# Substitutions in a minibinder against a Rothia VRR-NUC domain-containing protein

The target is a VRR-NUC domain-containing protein from Rothia, possibly a single domain of it.

Target sequence: MNRTPLEKDVEKYLSKQCIKRRWLSYKFLSSETGVPDRIVILPGGEVWFLEIKRARGGRVSARQKHVINKLTTIGANVAVLYGHEGVTQWLAERDRS

Starting minibinder: SLEAAAERLFNLSERLIKQIEAATGARQRRIFNRIQRLIKKLYRLKRRAIIAGDENLTDEIQEWINDARDAQIDVIEANQ

Every structure here is predicted, and each reported effect comes from a computed assessment of the interface rather than a measurement.

## Helix 3 and the target's R3, L6 and R54

The first mutant, S13->A/I39->L/N56->D, ranks far better than the starting design. Binder positions 13 in helix 1 and 39 in helix 2 make no steady contact with the target before or after. In helix 3, N56 only grazes the target's R3 and L6, and D56 does the same while also brushing K8. The clearer changes lie elsewhere: the binder's E14 gains a salt bridge to target R56, and its W64 settles against target R54 and R56. Meanwhile, binder F10 stops packing on target R56 and G57, and binder E77 on target R63.

An added negative charge may suit this basic surface, or the substitutions may subtly shift the helices, but none can be credited individually. All three are carried forward in the running best.

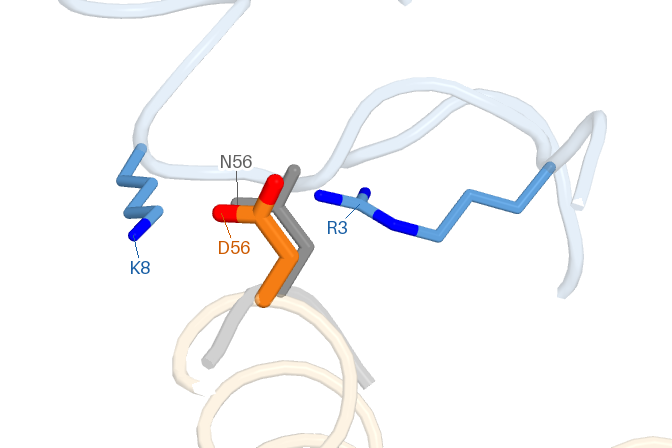
Binder N56->D near target R3 and K8, with the old side chain in gray, the new one in orange and target residues in blue. The close-ups each come from a single predicted structure, whose polar contacts are dashed; the text counts only contacts that most of the models share.

Next comes I17->E/E60->Y/E63->D, which ranks worse than the running best. Position 17 in helix 1 merely skims the target's R59 with either side chain. In helix 3, Y60 gives up the salt bridge from E60 to target R3, keeps the packing on L6, and adds packing on M1 and a hydrogen bond to T4.

The binder's E63 packs on target L6 and E7, hydrogen-bonds to the backbone of that E7 and forms a salt bridge with R54. D63 hardly reaches any of them. Aspartate has the same charge as glutamate but is one carbon shorter, so lost reach is a plausible cause, although the other substitutions may contribute. The mutant is set aside.

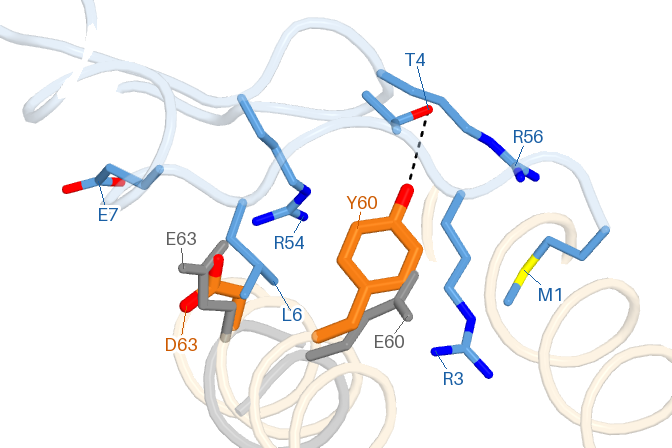
Binder E60->Y/E63->D with target M1, R3, T4, L6, E7, R54 and R56.

The calculation strongly disfavors D56->Q/E63->W/W64->Y, all in helix 3. The complex can no longer be placed with confidence, so there are no new contacts to interpret. Tryptophan at 63 cannot supply the salt bridge to target R54, and tyrosine at 64 offers a smaller ring to target R54 and R56. Either could matter, and the loss of charge at 56 cannot be excluded. None of the three is kept.

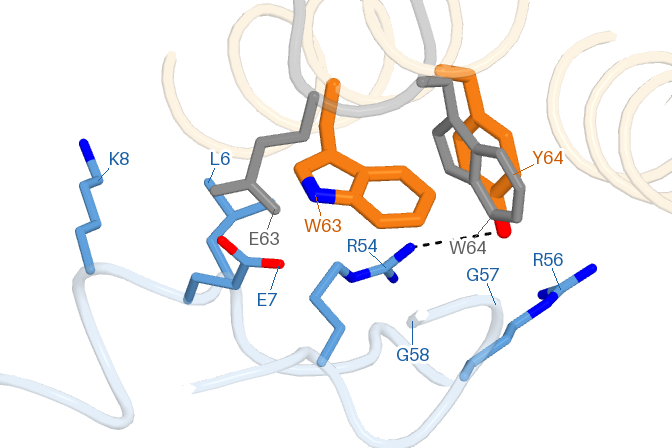
Binder E63->W/W64->Y with target L6, E7, K8, R54, R56, G57 and G58.

On its own, W64->F ranks worse. Binder W64 packs against both R54 and R56 of the target, whereas F64 retains only R54. Binder E14 picks up some packing on target R56, evidently too little to compensate. Arginine often lies flat against aromatic rings, and the broad indole of tryptophan probably spans these neighbors better than a phenyl ring can. W64 stays.

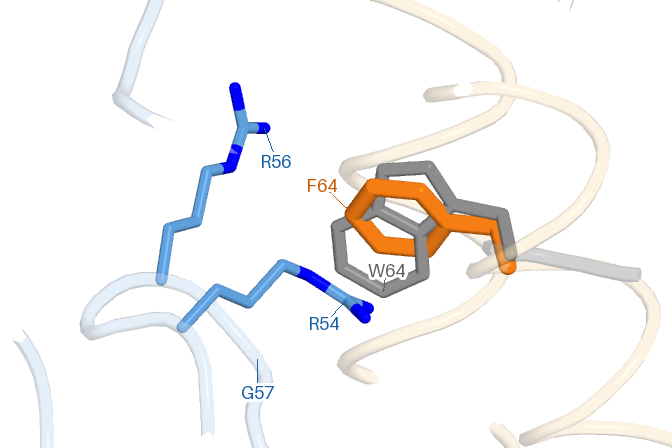
Binder W64->F beside target R54, R56 and G57.

With L45->I/D56->Y, the design ranks better. Position 45 in helix 2 has no lasting contact with the target in either form. Where D56 made only glancing contact, the binder's Y56 packs on target R3 and L6 and hydrogen-bonds to D9 and the backbone of T4. Tyrosine offers both a ring for packing and a polar tip, which makes it a tempting explanation. Yet I45 arrives with it and could act through the binder's own fold, so the gain belongs to the pair. This mutant becomes the running best.

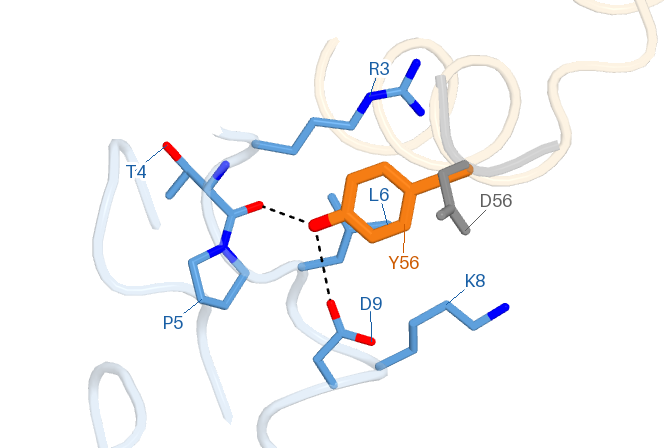
Binder D56->Y with target R3, T4, P5, L6, K8 and D9.

## The target's R59 region and the binder's flanks

The mutant A71->D/D74->S, toward the far end of helix 3, is disfavored by the calculation. Binder D74 forms a salt bridge with target R59, packs on S61 and A62, and hydrogen-bonds to the backbone of A62. S74 instead hydrogen-bonds to target S61 and the backbone of R63, and packs on R63. The salt bridge to R59 passes to the new D71, where alanine had scarcely made contact.

The effects also spread. The binder's N11, E14 and W64 all lose contacts with target R56, and binder E63 comes close to the like-charged target E7. Moving the acid about one helical turn seems to preserve a local ion pair while shifting the wider fit. The running best is unchanged.

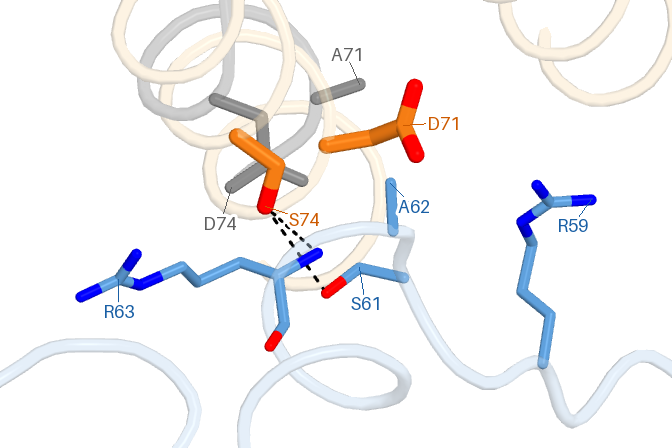
Binder A71->D/D74->S with target R59, S61, A62 and R63, the old binder laid onto the new pose.

E7->N/D74->G ranks far worse and yields no reliable model of the complex. It removes acids from widely separated sites: binder E7 in helix 1, which pairs with target R56, and binder D74, which pairs with target R59. Glycine also tends to weaken a helix. These possible causes cannot be separated, and both acids are retained.

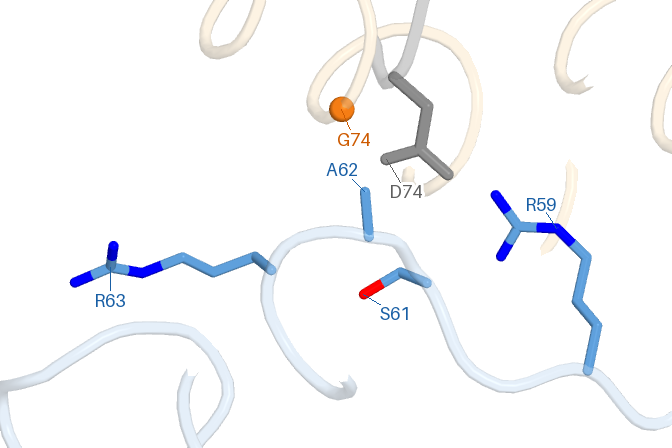
Binder D74->G with target R59, S61, A62 and R63.

For Y43->R, the ranking is about the same. Neither side chain at this helix 2 position makes steady contact with the target, which probably explains why even a new positive charge is tolerated. The running best keeps Y43.

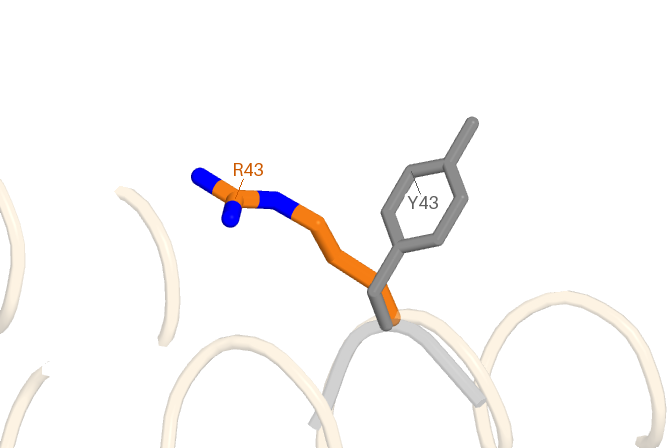
Binder Y43->R, with no target residue close enough to be drawn.

The substitution E3->D, near the start of helix 1, also leaves the ranking essentially unchanged. Both acids form a salt bridge with the target's R3. A long, flexible arginine near the end of a chain can presumably adjust to a shorter partner. The substitution is not adopted.

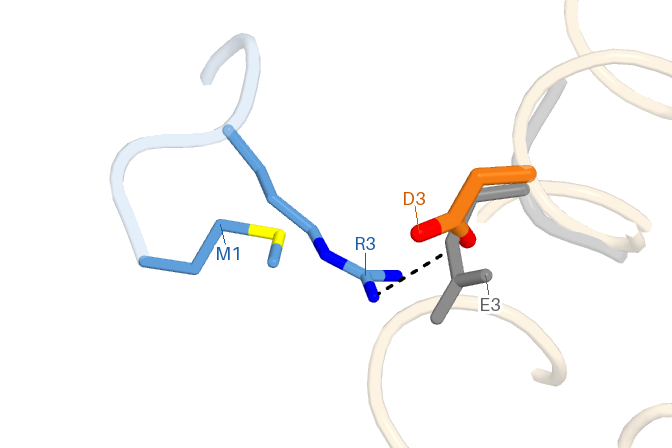
Binder E3->D beside target M1 and R3.

The calculation is indifferent to I73->V. Although this helix 3 position is next in sequence to binder D74, neither isoleucine nor valine engages the target steadily. Neighboring side chains point about a hundred degrees apart around a helix, so they can have very different roles. I73 remains.

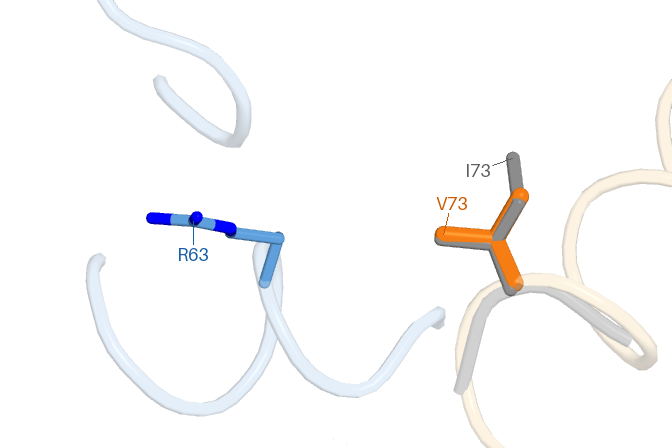
Binder I73->V with target R63.

## Helices 1 and 3 along the target's arginines

A4->T/E7->K/E63->I ranks far worse than the running best. Position 4 in helix 1 stays clear of the target. The charge reversal at binder position 7 removes the salt bridge to target R56, leaving K7 just brushing target N2. Binder I63 still packs on target L6 and now on R54, but loses the salt bridge to R54 and the backbone hydrogen bond to target E7. Binder D59 also stops packing on target K8.

Hydrophobic contact appears unable to replace these polar interactions, though the blame cannot be divided between positions 7 and 63. The mutant is dropped.

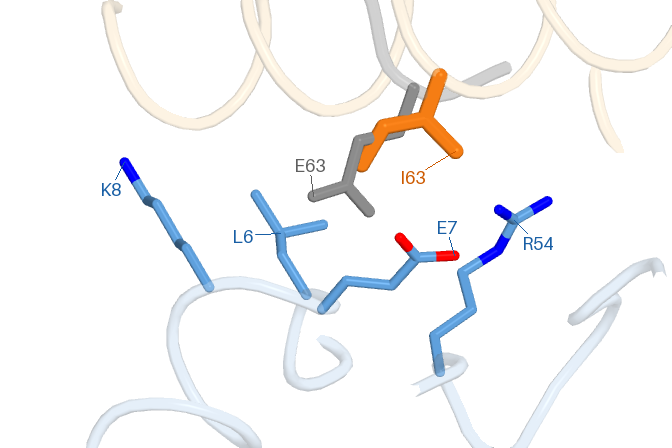
Binder E63->I with target L6, E7, K8 and R54.

The pair A4->L/Y56->F ranks level with the running best. Binder position 4 again has no steady contact. F56 preserves the packing on target R3 and L6, but without a hydroxyl it loses the hydrogen bonds to T4 and D9. Unless L4 hides a cost, those bonds contribute little, perhaps because water can satisfy the same groups. Neither substitution is carried forward.

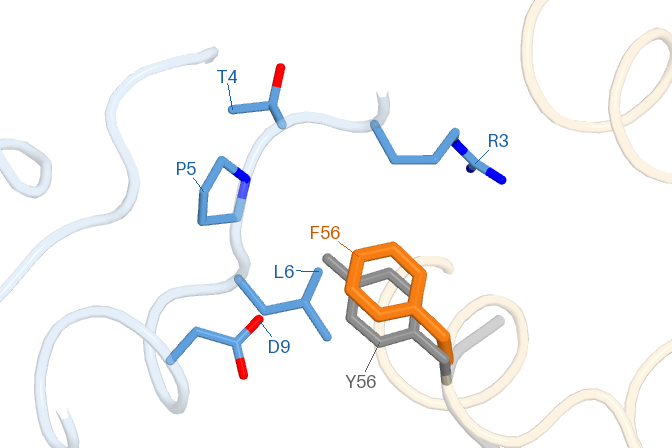
Binder Y56->F with target R3, T4, P5, L6 and D9.

The single substitution E14->K is disfavored. Binder E14 in helix 1 forms a salt bridge with target R56, while K14 finds no steady partner. Binder W64 gains packing on target G57, but that does not make up the difference. This isolated change supports an acid at 14, although it cannot distinguish the lost attraction from repulsion between lysine and arginine. E14 stays.

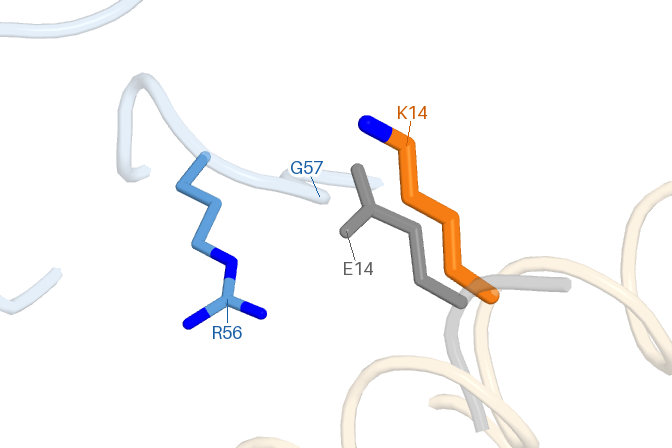
Binder E14->K near target R56 and G57.

The mutant A71->V/D74->E ranks far worse. Binder V71 packs on target R59, which A71 only grazed. E74 reproduces the contacts of D74: the salt bridge to target R59, packing on S61 and A62, and the backbone hydrogen bond to A62. The contacts do not explain the large drop. The longer acid might be strained, or the branched valine might sit poorly in helix 3, but these are guesses. A71 and D74 are retained.

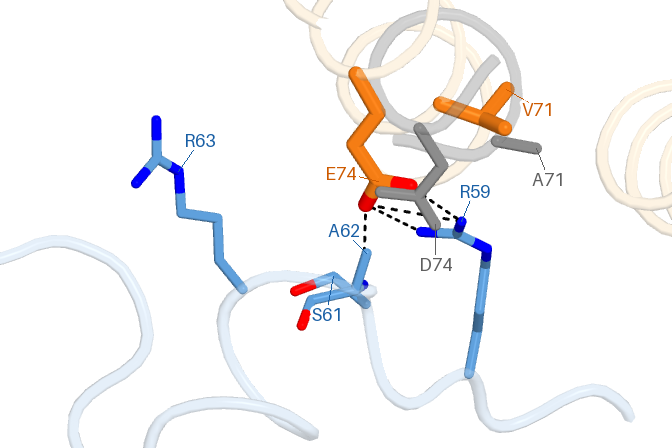
Binder A71->V/D74->E with target R59, S61, A62 and R63.

The calculation favors F10->I. In the running best, this helix 1 residue makes only slight contact with target R56, and isoleucine does likewise. The gain belongs to this one substitution, yet no new contact accounts for it. A smaller side chain may let the binder's helices settle more comfortably. I10 joins the running best.

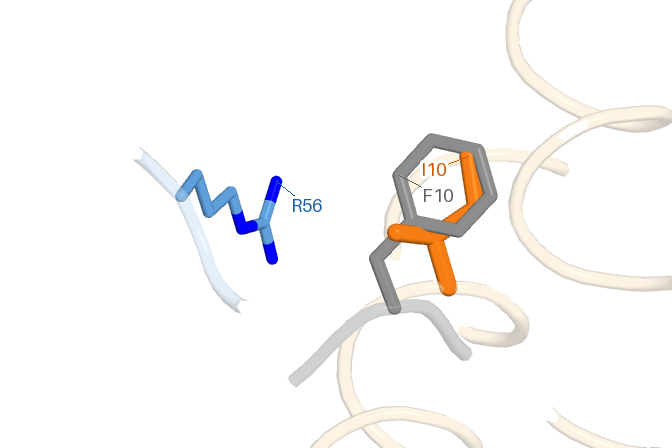
Binder F10->I beside target R56.

I50->K/Y56->D makes no appreciable difference to the ranking. Binder position 50 in helix 2 has no steady target contact with either residue. D56 keeps the packing on target R3, gives up the packing on L6 and the hydrogen bond to the T4 backbone, and gains a salt bridge with K8. Position 56 thus seems to accept either an aromatic ring or an acid, which cautions against crediting tyrosine alone for the earlier gain from L45->I/D56->Y. The running best keeps I50 and Y56.

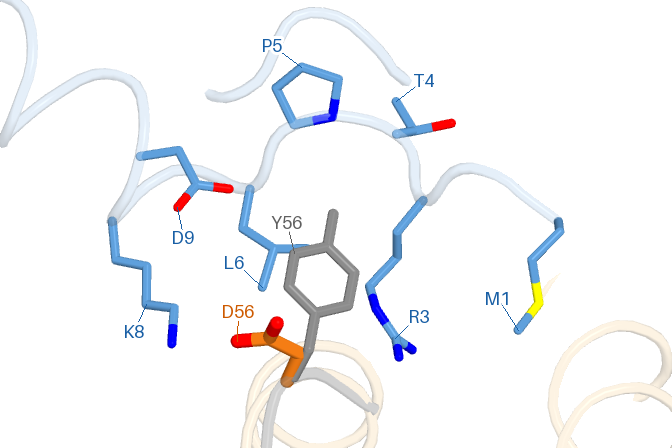
Binder Y56->D with target M1, R3, T4, P5, L6, K8 and D9.

## The whole interface

The best design overall carries F10->I/S13->A/I39->L/L45->I/N56->Y. It ranks far better than the start, and its interface is predicted with confidence.

Final minibinder: SLEAAAERLINLAERLIKQIEAATGARQRRIFNRIQRLLKKLYRIKRRAIIAGDEYLTDEIQEWINDARDAQIDVIEANQ

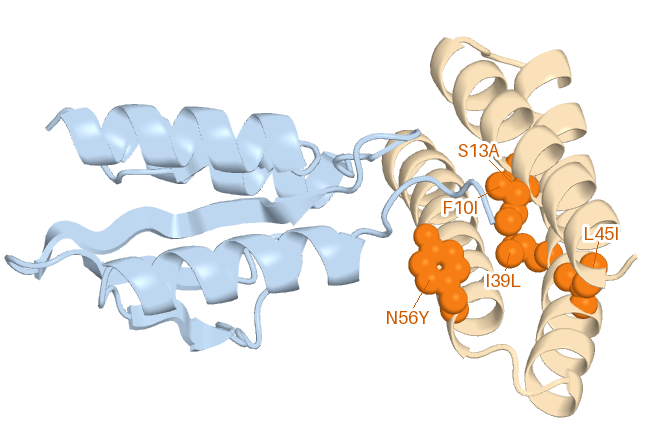
The whole final complex, with the target in pale blue, the binder in pale orange and side chains that differ from the start as orange spheres.

The predictions favor an acidic face on helices 1 and 3, matched to the target's basic loops. Binder E7, N11 and E14 surround target R56, binder E63 and D67 pair with target R54, and binder W64 packs on both arginines. Binder E21 and D74 meet target R59, while binder D59 pairs with target K8 and binder E77 with target R63. Single substitutions support tryptophan over phenylalanine at 64, glutamate over lysine at 14, and isoleucine over phenylalanine at 10. The case for E7, E63 and D74 rests on combined mutants, and the other polar partners are untested.

The calculation allows more freedom at binder position 56, where tyrosine, phenylalanine and aspartate all appear in comparably ranked designs, and at position 3, where either acid serves. It disfavors mutants that put lysine in place of the acids facing target R56, shrink W64, or replace E63 or D74, including those that keep the charge but alter the length.